# Designing a minibinder for a WG repeat-containing protein

## The starting design on its target

The starting design is an 87-residue minibinder with three helices. Its target is a WG repeat-containing protein from Thalassotalea sp. PS06, possibly just one domain of it.

Target: MTNKFIYLIPLFALLYLAHDTIWEIGYGYEVKLGRYDDWKIERHGEVIVGPTIHDYQKIGDFVIGIHTPVHDKICGKFPYAIAEKKKGYFVLQIDTGKVLEFYDPTEFSTKLSELNIQQSKVDLHYGLLDDVWDPNSVHYGNFFTEDFCESQKDA

Starting design: MSLNEFLRKFVKRASEYFKKEYNLKLSEGDKLRLAQTVLDYLEEKEKNGATYEDFAEMFRIFLKYRFGEENAKKIAKRLVEIFKELL

Here is the predicted structure of the unmutated complex.
Amino acid sequence: MTNKFIYLIPLFALLYLAHDTIWEIGYGYEVKLGRYDDWKIERHGEVIVGPTIHDYQKIGDFVIGIHTPVHDKICGKFPYAIAEKKKGYFVLQIDTGKVLEFYDPTEFSTKLSELNIQQSKVDLHYGLLDDVWDPNSVHYGNFFTEDFCESQKDA
Amino acid sequence: MSLNEFLRKFVKRASEYFKKEYNLKLSEGDKLRLAQTVLDYLEEKEKNGATYEDFAEMFRIFLKYRFGEENAKKIAKRLVEIFKELL
């Protein structure tokens, strides 16, 4: 029973290095985990939200969540994942795959009200296990700011 | 057992621990953080020979801000033990 588990760590590491790891949400939607916290929601291999999501919650016909949109950019000599906004929100309609994005928390809350989502049932957090996440830092995980990217032009 | 099934079992056991010992319901993002930390350890173990002590440190680093240093060390140790029990 347990003797064969001695080899599970090397096997699991090999599988992780060879394949993206997935976290099922339901209805064909999955969170794709990846190196450097490159988390995204996919359906049938197509990216629907992200990278990078931080939290999500399935409520009724929707998946709502928070994310920091990033894009790849050459900063000086090297590619980096550059955060476009410090904090964002999304509403994914499960049936259609349609995504709405917000960067103003008031607009997000208003949209939730329009969809009849009770605010008291929303429990979205930036890292409950990491309360000191600083979106203004040079990096958090793999993410860098536009200011950092600009600073690399002369490097 | 697949790597995805192993991760789900680990996160389930960890979630039960946080609920029982700290009355804390983990969000989906919290569960993703725990799973990602396991993946990072597996990679670091294979590439650089990371130890179970290194693994515990990987948990402690982010746990200390919510739980303080003493509890973060205790929780990190317990999470590594949960990992070992599932192997």
């Amino acid at each position: 029973m347990t003797n064969k588990f001695i080899y599970l760590i090397p096997l699991f590491a090999l599988l992780y290095l060879a394949h993206d790891t997935i976290w099922e949400i339901g209805y064909g939607y999955e969170v794709k985990l990846g190196r450097y916290d490159d988390w995204k929601i996919e359906r049938h291999g197509e990216v629907i939200v992200g990278p990078t999501i931080h939290d999500y919650q399935k409520i009724g016909d929707f998946v709502i969540g928070i994310h920091t949109p990033v894009h790849d950019k050459i900063c000086g000599k090297f590619p980096y994942a550059i955060a476009e906004k410090k904090k964002g929100y999304f509403v994914l309609q499960i049936d259609t795959g349609k995504v709405l994005e917000f960067y103003d928390p008031t607009e997000f809350s208003t949209k939730l009200s329009e969809l009849n989502i009770q605010q008291s049932k929303v429990d979205l957090h930036y890292g409950l296990l990491d309360d000191v996440w600083d979106p203004n830092s040079v990096h958090y995980g793999n993410f860098f700011t536009e200011d950092f990217c600009e600073s690399q032009k002369d490097a | 057992m697949s790597l995805n099934e192993f991760l789900r079992k680990f996160v389930k056991r960890a979630s039960e621990y946080f609920k029982k010992e700290y009355n804390l319901k983990l969000s989906e993002g919290d569960k993703l953080r725990l799973a990602q930390t396991v993946l990072d350890y597996l990679e670091e173990k294979e590439k650089n020979g990371a130890t179970y002590e290194d693994f515990a440190e990987m948990f402690r680093i982010f746990l200390k801000y919510r739980f303080g240093e003493e509890n973060a060390k205790k929780i990190a140790k317990r999470l590594v033990e949960i990992f070992k029990e599932l192997l």

Helix 2 supplies most of the interface, touching target Trp23, Gly34, Trp39, Asp55, Tyr56 and Leu128. Helix 1 lies against target Ile22 and Trp23, and helix 3 reaches target Leu129 and Val132. All the complexes here are models, so every binding outcome is a prediction rather than a measurement.

Each candidate is made from the best design so far and compared with it. Replaced residues always belong to the binder.

## Helix 2 and its neighbors

Problem: What happens with alanine in place of Phe18, methionine in place of Arg33 and histidine in place of Tyr65?

Solution: The combination is expected to help, and it becomes the best design so far. Arg33 forms a salt bridge with target Asp37 and rests on Trp39. Met33 gives up the bridge but packs against target Tyr36, Trp39 and Leu129, nonpolar surroundings that plausibly suit it. Position 65 loses target Val132, and position 18 has no lasting contact either way. The binder also shifts, and no single replacement can take the credit.

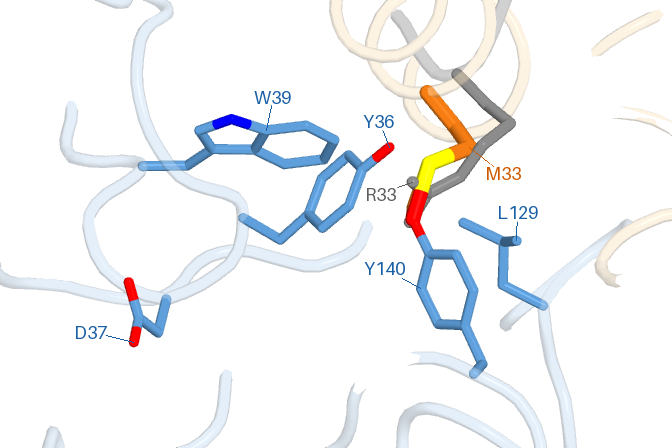
Methionine (orange) in place of Arg33 (gray), with target Tyr36, Asp37, Trp39 and Leu129 in blue. In every panel, a dashed line is a polar contact in that particular model; the text counts only contacts that most of the models share.

Problem: With those three kept, how do phenylalanine in place of Glu28, alanine in place of Phe62 and lysine in place of His65 fare?

Solution: They are computed to be highly unfavorable, with no reliable placement on the target. Glu28 hydrogen-bonds to target Tyr56, which a phenylalanine side chain cannot do. Since Phe62 and His65 make little contact, position 28 is the likeliest cause.

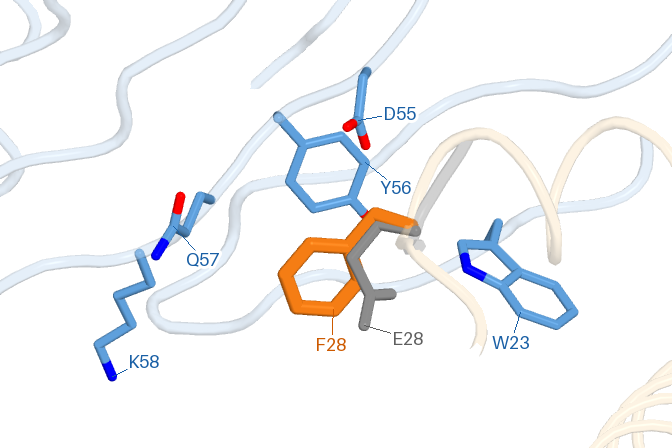
Phenylalanine in place of Glu28, overlaid on the earlier pose near target Asp55 and Tyr56.

Problem: What about proline in place of Leu3, asparagine in place of Gln36 and isoleucine in place of Phe67?

Solution: This candidate is expected to hurt badly. Gln36 hydrogen-bonds to both the backbone of target Gly34 and Trp39. Asparagine, one carbon shorter, keeps only the first bond and packs less widely. The binder shifts, Pro3 meets target Ala13, Leu14 and Leu17, and position 67 loses its faint touch on target Leu128. Reach at position 36 may matter, though proline could also disturb helix 1.

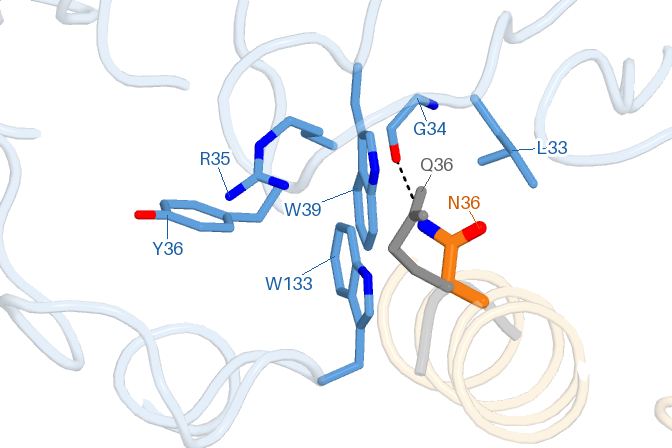
Asparagine in place of Gln36, beside target Gly34 and Trp39.

Problem: What follows from leucine in place of Phe62 and aspartate in place of His65?

Solution: The pair is computed to be about neutral and is not kept. Leu62 packs on target Leu128, which Phe62 only grazes, while neither residue at position 65 holds a contact. This edge appears tolerant.

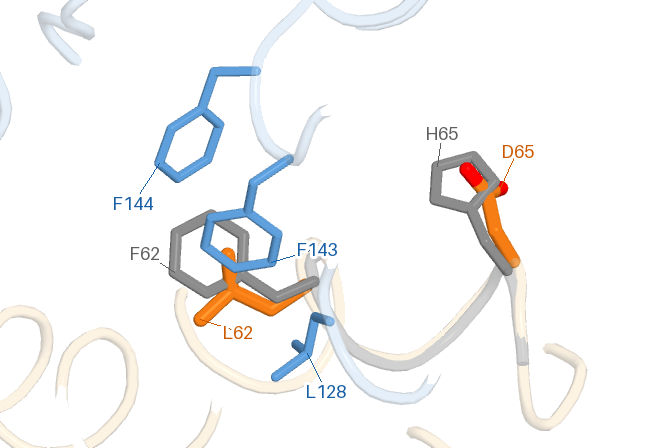
Leucine in place of Phe62 and aspartate in place of His65, with the old binder overlaid, near target Leu128.

## Around target Trp23, Trp39 and Asp55

Problem: How does the design respond to lysine in place of Arg8 and isoleucine in place of Leu32?

Solution: The response is computed to be unfavorable. Arg8 lies on target Trp23 and hydrogen-bonds to the Glu24 backbone, whereas lysine only brushes Ile22 and Trp23. Leu32 touches both target tryptophans, but isoleucine keeps just Trp39. Both replacements loosen the hold on Trp23, suggesting that shape matters even when charge and greasiness are preserved.

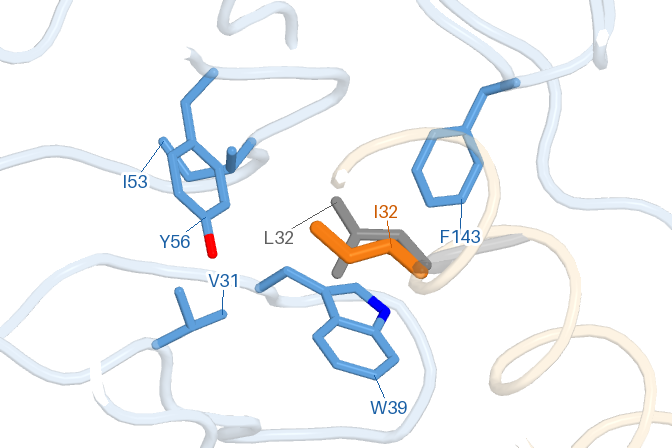
Isoleucine in place of Leu32, with the old binder overlaid, near target Val31, Trp39 and Tyr56.

Problem: What comes of valine in place of Leu3 and histidine in place of Gly29?

Solution: They are expected to hurt severely, leaving the binder's position uncertain. Leu3 hardly touches the target, but the backbone of Gly29 hydrogen-bonds to target Asp55. So close an approach probably leaves no room for a histidine ring.

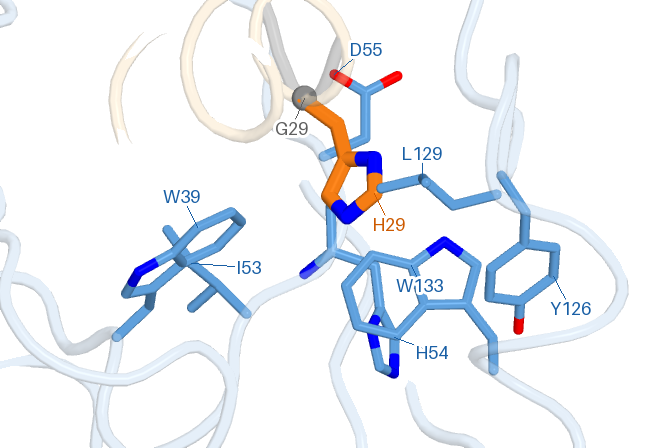
Histidine in place of Gly29, overlaid on the earlier pose near target Ile53, His54 and Asp55.

Problem: What is the effect of methionine in place of Leu7 and alanine in place of Gln36?

Solution: The effect is computed to be strongly unfavorable. Ala36 still touches target Trp39 but lacks both of glutamine's hydrogen bonds. The binder moves, and its Asn4 loses a bond to the target Ile22 backbone. Position 7 makes only glancing contact before and after, so the missing amide is the likelier explanation.

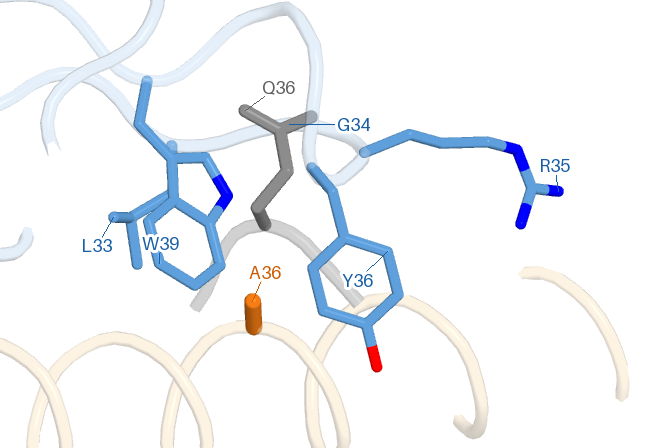
Alanine in place of Gln36, beside target Gly34 and Trp39.

Problem: How do alanine in place of Val11 and leucine in place of Phe55 turn out?

Solution: They are expected to help, and this candidate becomes the best design so far. Ala11 packs on target Trp23 as valine does, and position 55 stays off the interface. Elsewhere, binder Lys31 gains target Trp23, Asn4 packs on target Ile22, and Lys25 forms a salt bridge with target Asp123. Smaller side chains may let the helices settle closer, although the two effects cannot be separated.

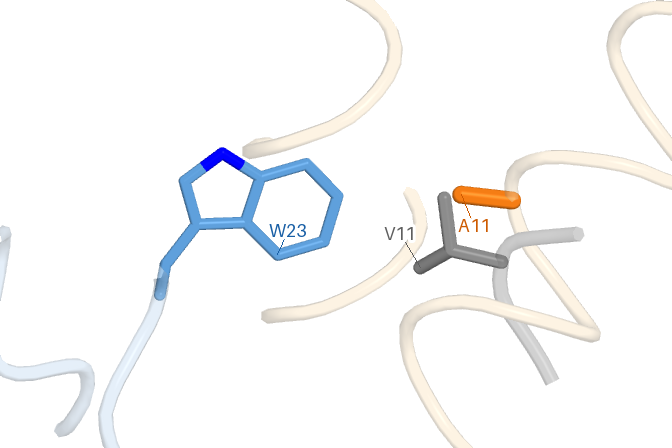
Alanine in place of Val11, against target Trp23.

Problem: With those two also kept, what do glutamate in place of Arg8 and methionine in place of Thr37 do?

Solution: They are expected to hurt, even though Met37 adds a contact with target Tyr140. Glu8 stays on target Trp23 but cannot donate arginine's hydrogen bond to the Glu24 backbone, and it may repel that acidic residue. Binder Glu28 and Gly29 also lose bonds to target Tyr56 and Asp55, respectively.

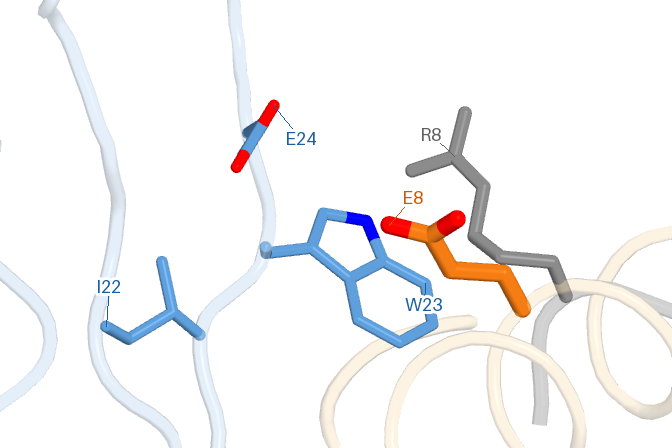
Glutamate in place of Arg8, beside target Ile22, Trp23 and Glu24.

Problem: What results from aspartate in place of Lys12, tyrosine in place of Glu28 and glycine in place of Leu32?

Solution: The set is computed to be very unfavorable, yielding no dependable complex. Lys12 has no stable contact, but Leu32 now packs against target Trp23, Trp39 and Tyr56. Glycine removes that nonpolar filling and tends to weaken helices, while Tyr28 changes a neighboring anchor. Either could be responsible.

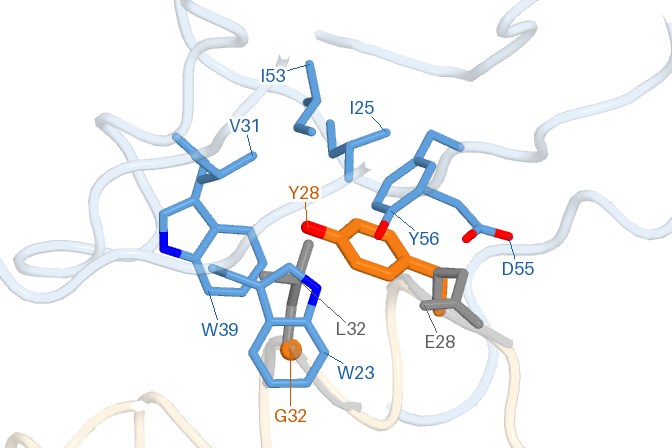
Tyrosine in place of Glu28 and glycine in place of Leu32, overlaid on the earlier pose near target Trp23, Trp39 and Tyr56.

## Polar contacts and the Leu128 loop

Problem: How does the binder fare with serine in place of Glu28, lysine in place of Gln36 and aspartate in place of Arg66?

Solution: These are expected to hurt greatly, and no trustworthy pose emerges. Serine may be too short to reach target Tyr56, and lysine cannot mimic the amide that links target Gly34 and Trp39. Arg66 only skims target Gly127 and Asp131, so it seems a lesser factor.

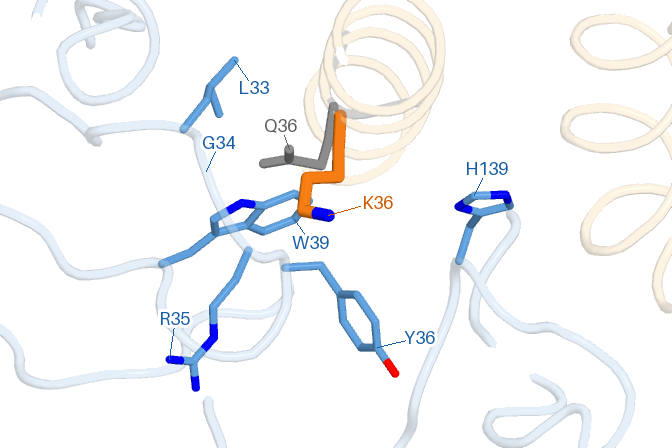
Lysine in place of Gln36, overlaid on the earlier pose near target Gly34, Arg35 and Trp39.

Problem: What about aspartate in place of Asn4, glycine in place of Asp30 and tyrosine in place of Phe59?

Solution: This candidate is computed to be far less favorable. Asp4 loses asparagine's bond to the target Ile22 backbone, perhaps because it has no side-chain donor. Gly30 loses the bond to the target Leu128 backbone and most of the packing there. Position 59 remains away from the target. With two anchors gone, the binder shifts.

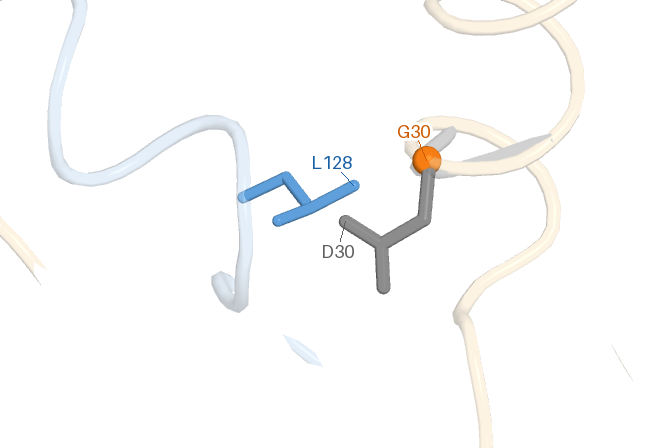
Glycine in place of Asp30, with the old binder overlaid, near target Leu128.

Problem: What happens with glutamate in place of Lys47 and leucine in place of Phe62?

Solution: They are expected to make little difference and are not adopted. Position 47 has no persistent contact with either charge. Leu62 keeps phenylalanine's packing on target Leu128 and adds Leu129, so either nonpolar side chain seems adequate.

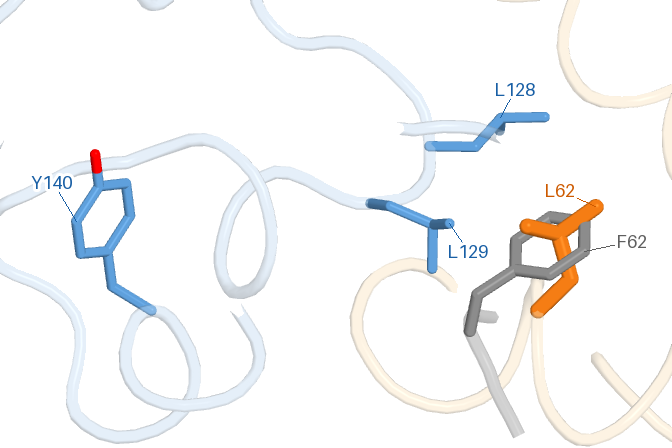
Leucine in place of Phe62, near target Leu128, Leu129 and Tyr140.

Problem: What follows from tyrosine in place of Lys31, aspartate in place of Gln36 and glutamate in place of Lys64?

Solution: Together they are computed to be deeply unfavorable, and the binder finds no convincing position. Asp36 is shorter than glutamine and cannot donate a hydrogen bond to target Gly34. Tyr31 may also crowd target Trp23, where lysine packs. Lys64 has no regular contact to lose.

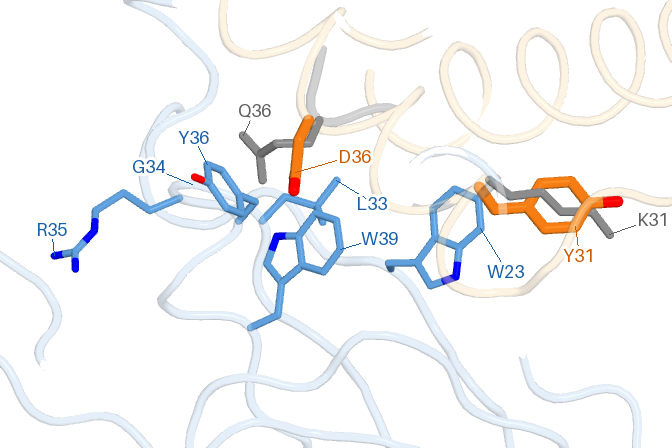
Aspartate in place of Gln36 and tyrosine in place of Lys31, overlaid on the earlier pose near target Trp23, Gly34 and Trp39.

Problem: How do glutamate in place of Asp30, tyrosine in place of Gln36 and arginine in place of Met58 compare?

Solution: They are expected to hurt. Glu30 packs on target His125 and Leu128 without aspartate's backbone bond. Tyr36 packs on target Arg35, Tyr36 and Trp39 without glutamine's two bonds. Position 58 has no contact either way. The new packing, and new bonds from helix 3, apparently do not repay these losses.

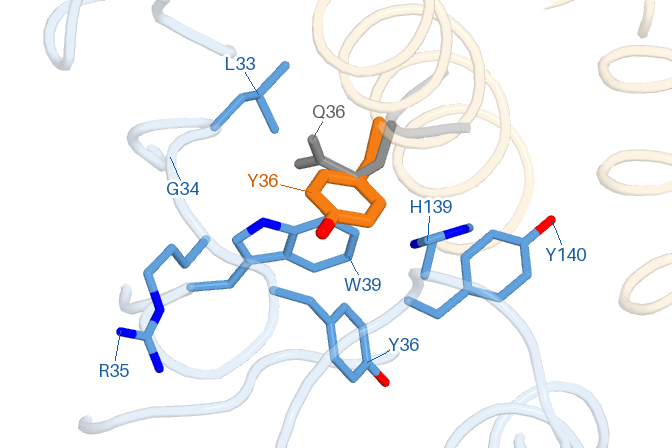
Tyrosine in place of Gln36, beside target Arg35, Tyr36 and Trp39.

## Helix 1 and the target's aromatic patch

Problem: What is the effect of lysine in place of Asn4 and phenylalanine in place of His65?

Solution: It is computed to be unfavorable. Lys4 trades the bond to the target Ile22 backbone for a salt bridge with Glu24, and binder Ala11 leaves target Trp23. Position 65 moves from target Asp131 to Val132. The backbone bond may seat helix 1 better than the charge pair does.

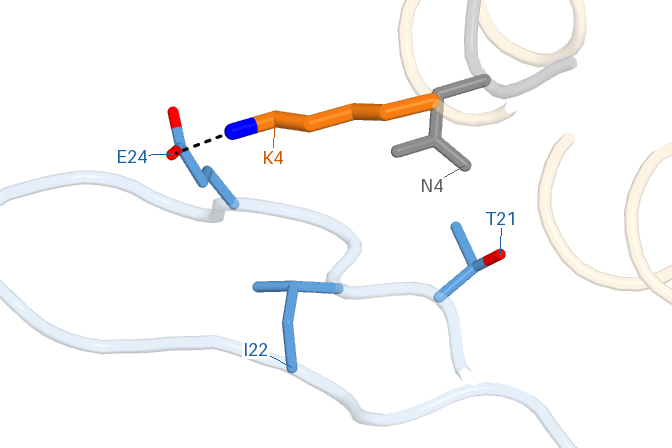
Lysine in place of Asn4, near target Thr21, Ile22 and Glu24.

Problem: What comes of tyrosine in place of Glu28 and alanine in place of Leu32?

Solution: The pair is expected to hurt substantially. Tyr28 packs widely, including on target Val31, Trp39, Ile53 and Tyr56, but loses the Tyr56 hydrogen bond. Ala32 retains only target Trp39. The binder shifts, pulling Asn4 off target Ile22 and Arg8 off target Trp23, so the local gain seems to cost helix 1 its footing.

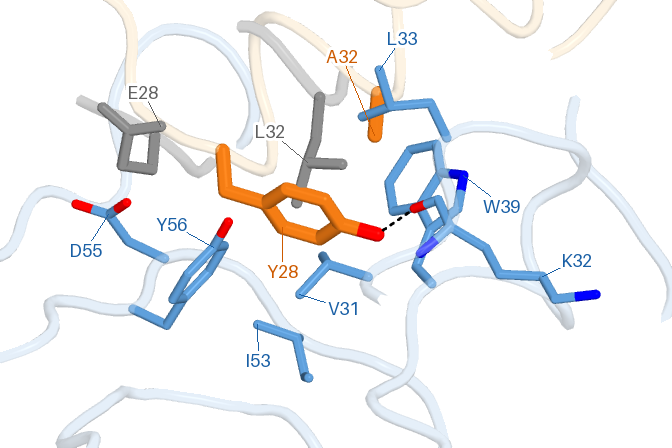
Tyrosine in place of Glu28 and alanine in place of Leu32, near target Val31, Trp39, Ile53 and Tyr56.

## What this target wants

The best design overall carries Ala11, Ala18, Met33, Leu55 and His65. It is predicted to bind far better than the start, with a confidently modeled interface.

Final design: MSLNEFLRKFAKRASEYAKKEYNLKLSEGDKLMLAQTVLDYLEEKEKNGATYEDLAEMFRIFLKHRFGEENAKKIAKRLVEIFKELL

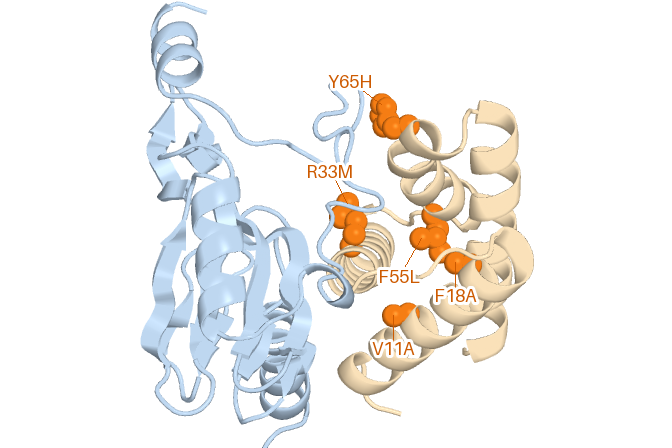
The final complex, with the target pale blue, the binder pale orange and side chains that differ from the start as orange spheres.

The predictions favor a nonpolar center on helix 2, with Leu32 against target Trp23, Trp39 and Tyr56, and Met33 against target Trp39, Leu129 and Tyr140. Around it they favor precisely sized hydrogen-bonding residues: Gln36 for target Gly34 and Trp39, Glu28 for target Tyr56, Asp30 for the target Leu128 backbone, and a bare Gly29 beside target Asp55. On helix 1 they favor Asn4, Arg8 and a small residue at position 11, along target Ile22 to Glu24.

Position 62 appears to accept phenylalanine or leucine, and positions 47 and 65 seem less demanding. The models argue against shrinking Leu32, adding bulk at positions 28 and 29, or trading hydrogen bonds to the target's backbone for extra packing or a salt bridge. Because replacements always come in groups, each of these preferences remains an inference.